Nanobody substitutions against an archaeal YcfA family protein

The target is a YcfA family protein from Archaea, and the sequence used may be a single domain of it. The site spans one face of a helix and the neighbouring strands and loops, where nonpolar side chains lie among charged ones.

Target sequence: MWTALSKIPLLSALKVIKTLSAFGYEPIRRTGSHIHLLHPETKRLVTVQNHPGIAIGTLISILIQADIERKDFLSHLK

Starting nanobody: DVQLVESGGGLVQPGGSLRLSCAASGRTSDLILMGWFRQAPGKEREFIGAIDLILGRTYYAVSEKGRFTISRDNSKNTLYLQMNSLRPEDTAVYYCAAAREIRGDNIARSFDYWGQGTLVTVSS

Modelled complex:
């Protein structure tokens, strides 16, 4: 089963962050509307703006920063 | 600029339960972590546990055996510590703490803001 990212509803920042936590990312700091996540093993940093509807292009950028395949991200959405 | 005020301490018999509260006020919007510590007379301050303020994930000290539970209210301005099956060795001053950043792998070292403490005495 697979679904293109452009075919799902816009995700909230919290939904994105919860899904990223399944890939080992942990929130470590907030600065204004931005939440910073660190993967403790790879040391990758990902920043998610606290917004109720994350634009698809922004989500794609987040997944690239996180080194997460779009298919794998979608399989962990709830 | 963040104020933390603990309450709910007191005298309790062994085997009893007690719920501590911590009210946070001031500039709280960029806090990332809140937690509980305790200090028994003549001992070093001991980490009990923490909760992250984004995901609500809880972390407990390795020595904790599940008698204590950390939670927050809906407003996210009040932190709780539920303590069950209390023992005389749980007698201590209990401190609420908060952080704006998690530093390194040791979550217990991240805390910059502290309450004045609330005394819990467990005696028969």

All structures and effects described here come from computation, and none is measured in an experiment. Residues are numbered sequentially along each chain, not by an antibody scheme. Every substitution is in the nanobody, and each mutant is built on, and compared with, the best design so far.

1. L55->D is predicted to impair binding severely. In CDR2, L55 rests against target I17, K18 and P27, whereas the aspartate mutant cannot be placed reliably on the target. A charge is probably costly to bury on this largely nonpolar patch.

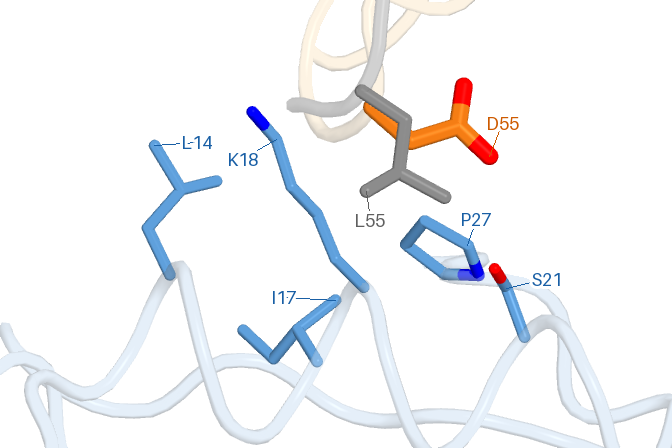
L55->D laid onto the earlier design's pose, with the old side chain in gray, the new one in orange and target L14, I17, K18, S21 and P27 in blue. In every panel, a dashed line is a polar contact in that particular model; the description keeps to bonds found in a majority of the models.

2. L55->F ranks lower. No dependable binding geometry emerges to compare with leucine's. Phenylalanine is also nonpolar, so size or shape may matter here too.

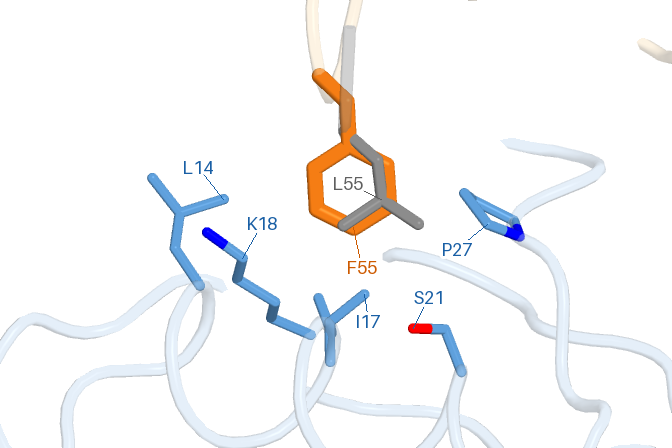
L55->F beside target I17, K18, S21 and P27.

3. L55->N + I102->T comes out behind in the prediction. In CDR3, I102 lies against target I28, and their backbones share a hydrogen bond. Both substitutions put polar groups at nonpolar contacts, but the mutant's placement is uncertain and their effects cannot be separated.

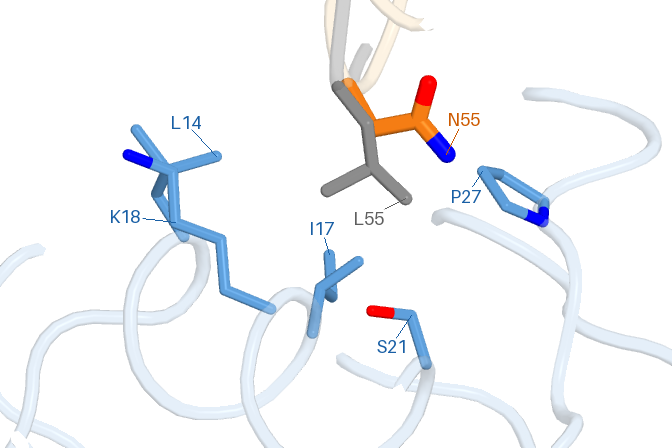
L55->N laid onto the earlier design's pose, near target I17, K18 and P27.

4. D52->N + R100->L is predicted to improve binding, and both are carried forward. In CDR2, D52 only grazes target P27, while N52 hydrogen-bonds to its backbone, as an amide can donate to a carbonyl and a carboxylate cannot. Position 100 in CDR3 makes only marginal contact before and after. Binder L55 also gains contact with target S21, and binder Y59 a hydrogen bond to target E26. The N52 bond is a plausible cause, though neither substitution is tested alone.

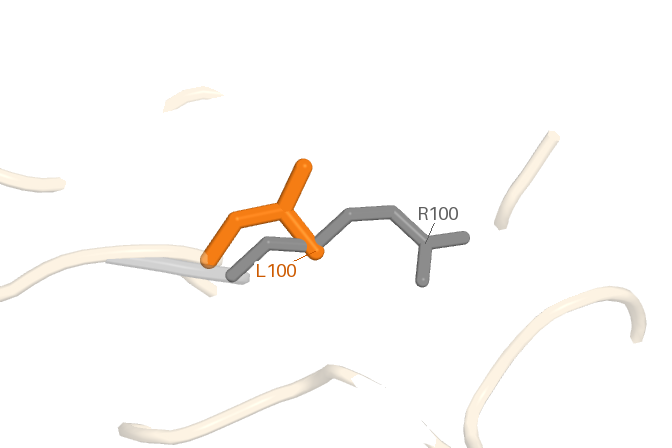
R100->L, with no target residue close enough to be drawn.

5. With I32->L, predicted binding is weaker. In CDR1, I32 covers target P27, I28 and R29. Leucine reaches only the first two, and binder L55 loses target S21. Isoleucine's branching close to the backbone seems to fit this strand better.

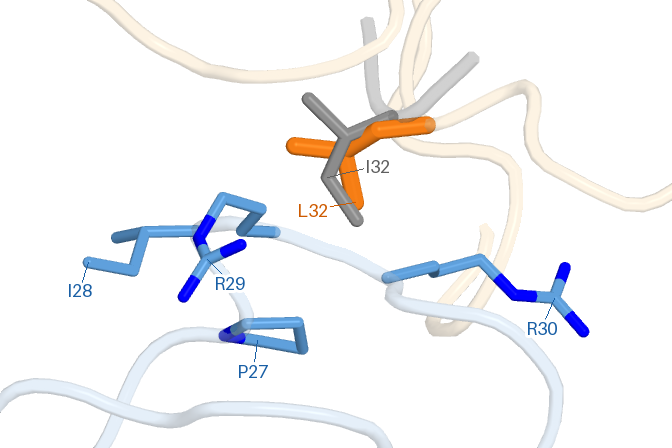
I32->L against target P27, I28, R29 and R30.

6. S29->D + I32->L ranks lower. The backbone hydrogen bond from binder S29 in CDR1 to target R30 fades to a glancing contact, and L32 again misses target R29. Binder N52 loses its bond to target P27, and binder L55 its contact with target S21. Since I32->L is unfavorable alone, it may account for the result.

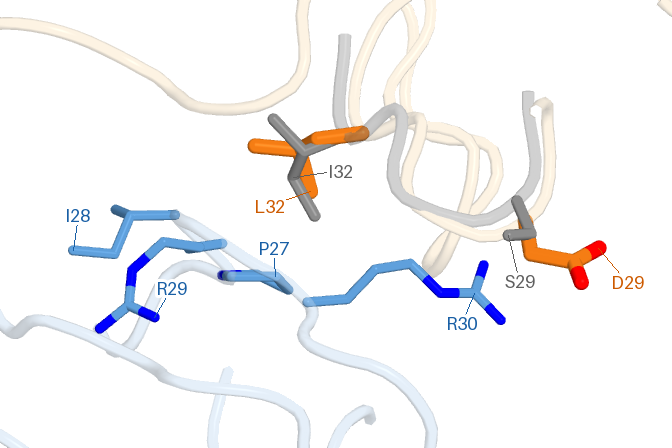
S29->D + I32->L with target P27, I28, R29 and R30.

7. N52->F + I54->Y is predicted to destabilize the complex greatly. Beforehand, N52 bonds to the backbone of target P27, and its CDR2 neighbour I54 nestles among target I17, P27, R30 and I35. The mutant has no trustworthy docked arrangement. Two aromatic rings may crowd this spot, and phenylalanine cannot replace the hydrogen bond.

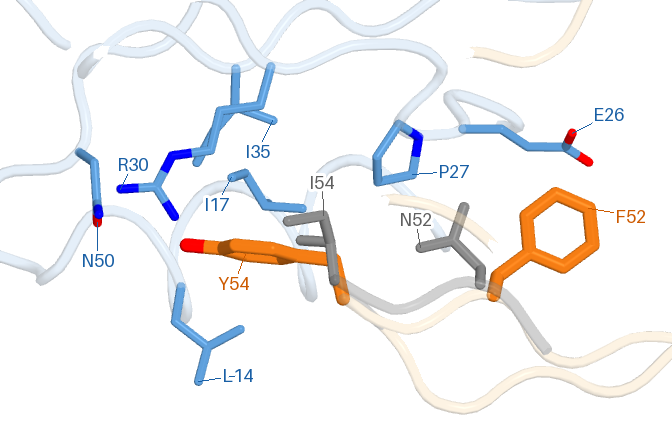
N52->F + I54->Y near target I17, E26, P27, R30 and I35.

8. L55->I comes out ahead in the prediction and is kept. Leucine touches target I17, K18, S21 and P27, and isoleucine only P27, so local contacts do not explain the gain. Elsewhere, binder R57 gains a hydrogen bond to the backbone of target S21, and binder I102 reaches target E26. Isoleucine may let the surrounding loops settle more favorably.

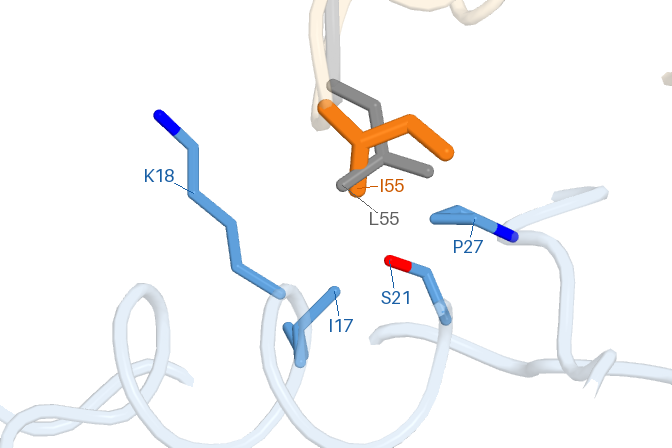
L55->I beside target I17, K18, S21 and P27.

9. S29->D alone ranks about the same and is not kept. The backbone hydrogen bond to target R30 persists, which suggests that it depends little on this side chain.

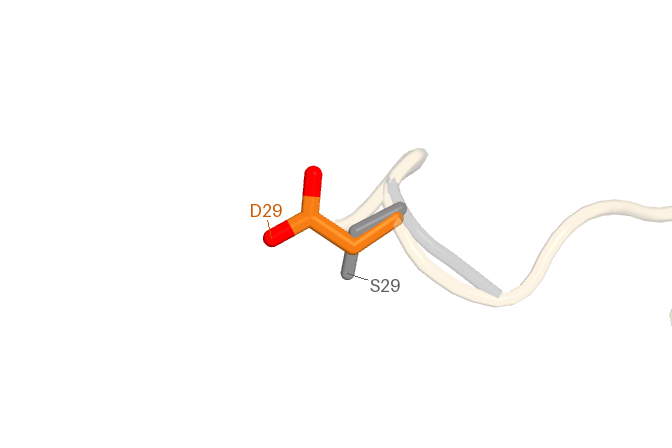
S29->D, with no target residue near enough to appear.

10. E101->L leaves predicted binding essentially unchanged, so E101 stays. This CDR3 glutamate lies along target R29 and forms a salt bridge with it. Leucine gives up the bridge but touches both target I28 and R29, while binder I102 loses target E26. The added nonpolar contact may offset the losses.

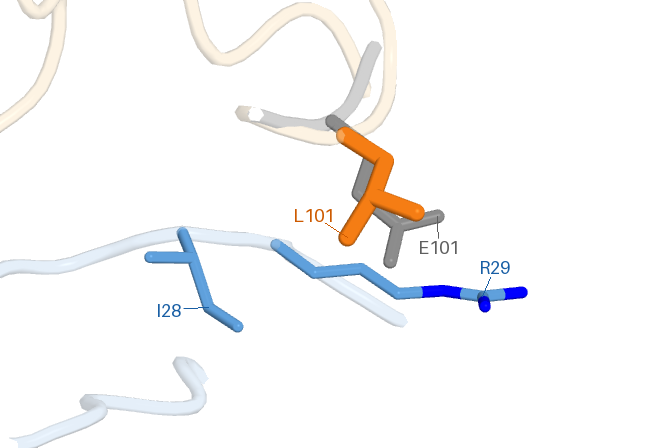
E101->L next to target I28 and R29.

11. N52->Q + D105->G is predicted to impair binding. Glutamine keeps the bond to the backbone of target P27 and leans on that residue, while position 105 in CDR3 has no lasting target contact in either form. Binder R57 loses its bond to target S21, and binder Y59 its packing against target E26. The longer amide may displace CDR2, or glycine may loosen CDR3.

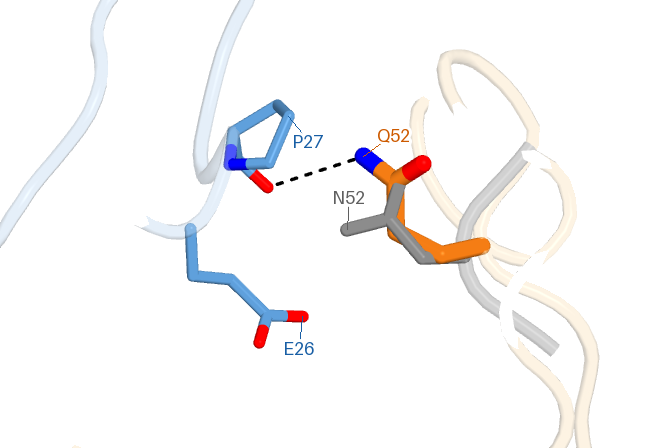
N52->Q beside target E26 and P27.

12. I54->Y + E101->W comes out behind in the prediction. Y54 retains target P27, adds target I35 and hydrogen-bonds to target R30. W101 stays against target R29 without the salt bridge. Binder I55 gains target S21, but binder I32 loses target P27. The larger side chains may disturb the fit nearby, although neither can be singled out.

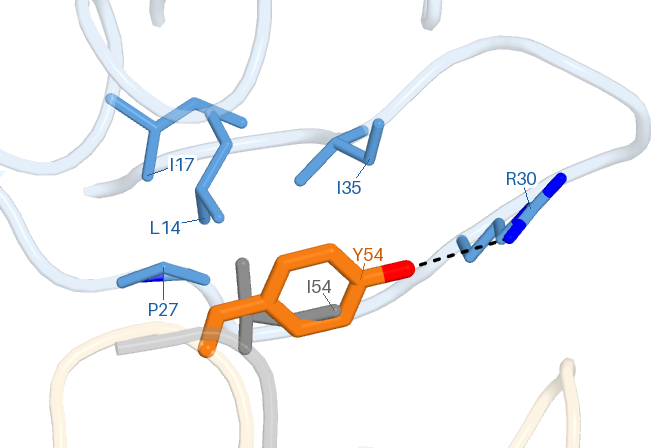
I54->Y among target I17, P27, R30 and I35.

13. Predicted binding is weaker with I102->T. Threonine preserves both the backbone hydrogen bond and the packing with target I28, but no longer reaches target E26. A smaller, more polar side chain probably covers this strand less well.

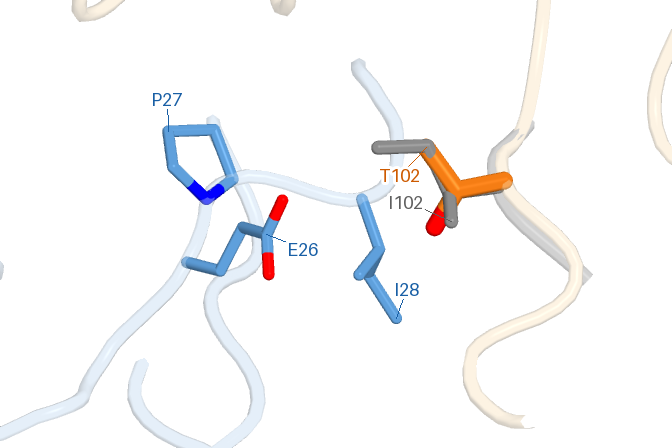
I102->T against target E26, P27 and I28.

14. N52->K ranks far lower. Lysine trades the bond to the backbone of target P27 for contact and a salt bridge with target E26. Binder Y59 loses its hold on that glutamate and binder R57 its bond to target S21, although binder I55 gains target I17. The new charge pair apparently cannot repay the hydrogen bonds it displaces.

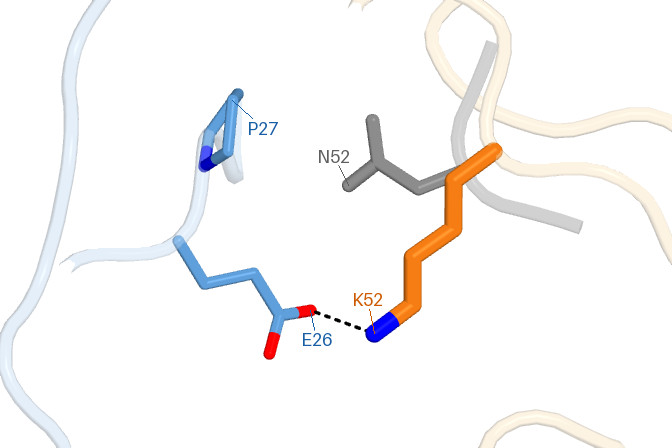
N52->K near target E26 and P27.

15. I32->Y is predicted to impair binding severely. Isoleucine's contacts with target P27, I28 and R29 give way to a complex that cannot be modelled with confidence. Tyrosine is probably too bulky for a position where even leucine fits less well.

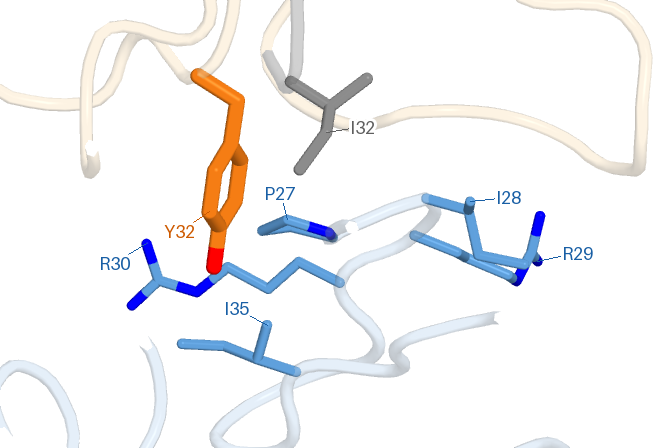
I32->Y with target P27, I28, R29, R30 and I35.

16. Y59->K comes out about level in the prediction and is not adopted. In CDR2, tyrosine's hydrogen bond and packing with target E26 become a salt bridge, and binder N52 gains packing against target P27. Either way of engaging the glutamate seems to serve.

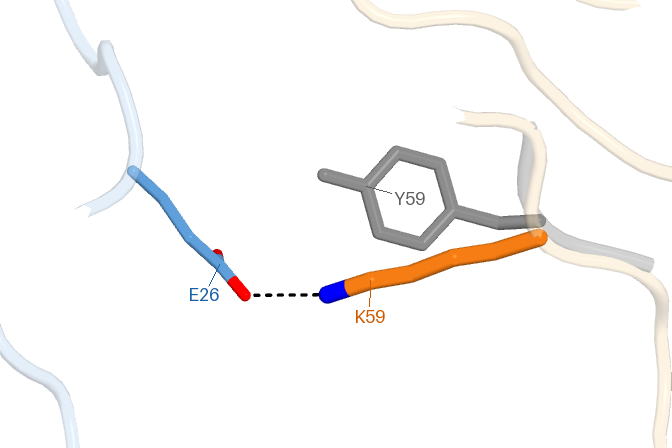
Y59->K beside target E26.

17. N52->A is predicted to destabilize the complex greatly. Alanine's side chain cannot bond to the backbone of target P27, and the mutant has no reliable placement. Together with the other substitutions here, this points to a need for a short hydrogen-bond donor.

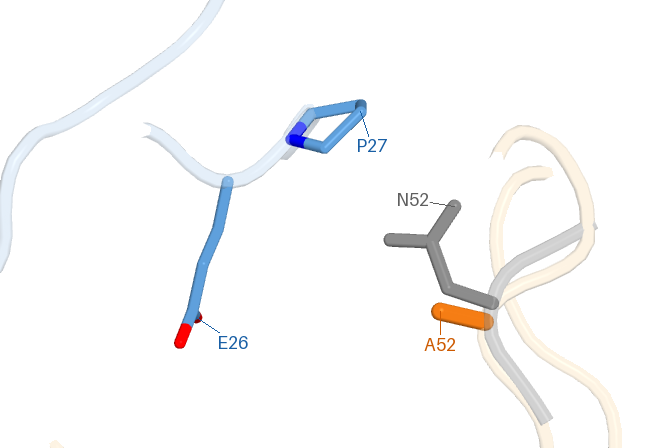
N52->A next to target E26 and P27.

18. I32->N falls far behind in the prediction. How this mutant would sit on the target is unresolved. Asparagine is close to isoleucine in size, so the likely problem is the loss of nonpolar surface against target P27, I28 and R29.

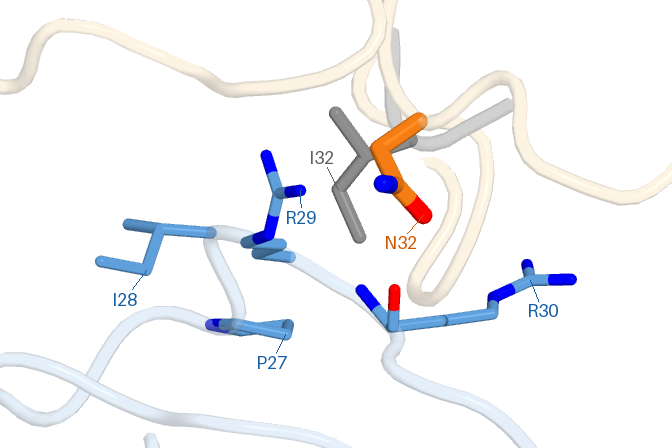
I32->N against target P27, I28, R29 and R30.

19. G104->L is predicted to improve binding and is kept. The CDR3 glycine makes no consistent contact, whereas leucine lies against target E26, I28, L38 and P40. Binder R57 exchanges its bond to target S21 for packing and a salt bridge with target E26, which binder I102 no longer touches. Covering an additional, mostly nonpolar patch probably drives the gain.

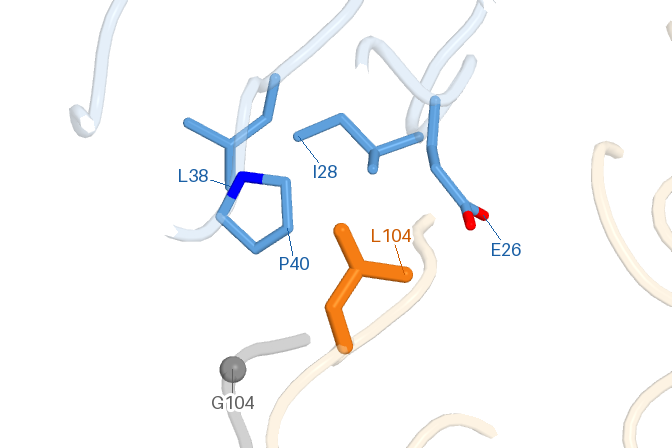
G104->L with the old binder laid onto the new pose, showing target E26, I28, L38 and P40.

The best design overall carries D52->N + L55->I + R100->L + G104->L. It ranks far higher than the starting nanobody, and its interface is predicted with confidence.

Final nanobody: DVQLVESGGGLVQPGGSLRLSCAASGRTSDLILMGWFRQAPGKEREFIGAINLIIGRTYYAVSEKGRFTISRDNSKNTLYLQMNSLRPEDTAVYYCAAALEIRLDNIARSFDYWGQGTLVTVSS

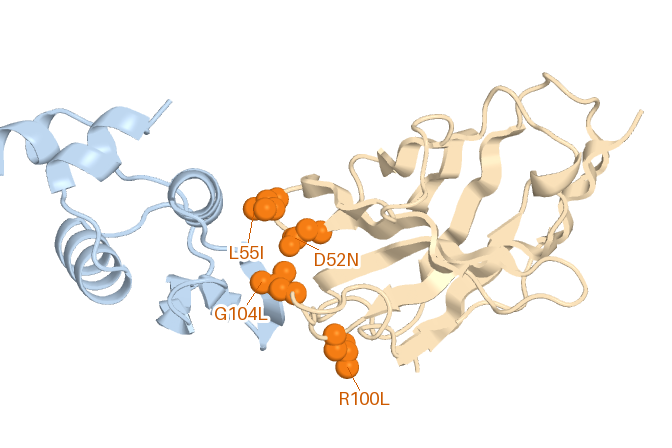
The whole final complex, with the target in pale blue, the binder in pale orange and the side chains that differ from the start as orange spheres.

The predictions favor a binder that covers the target strand from E26 to R30, and the surface beside it, with aliphatic side chains. These are isoleucines at binder positions 32, 54, 55 and 102, and a leucine at 104 that extends to target L38 and P40. Shape matters, since isoleucine outranks leucine at both 32 and 55. The case for I54 is less certain because it is only changed alongside other residues.

Among polar contacts, the predictions favor hydrogen bonds to the target backbone, from a short amide at binder 52 to target P27 and from the main chain at binder 102 to target I28. Binder R57 and Y59 engage target E26. There is latitude at binder 59 (tyrosine or lysine), 29 (serine or aspartate) and 101 (glutamate or leucine). The predictions disfavor aspartate or phenylalanine at 55, polar or aromatic residues at 32, threonine at 102, and a longer or non-bonding side chain at 52, even one that adds a salt bridge.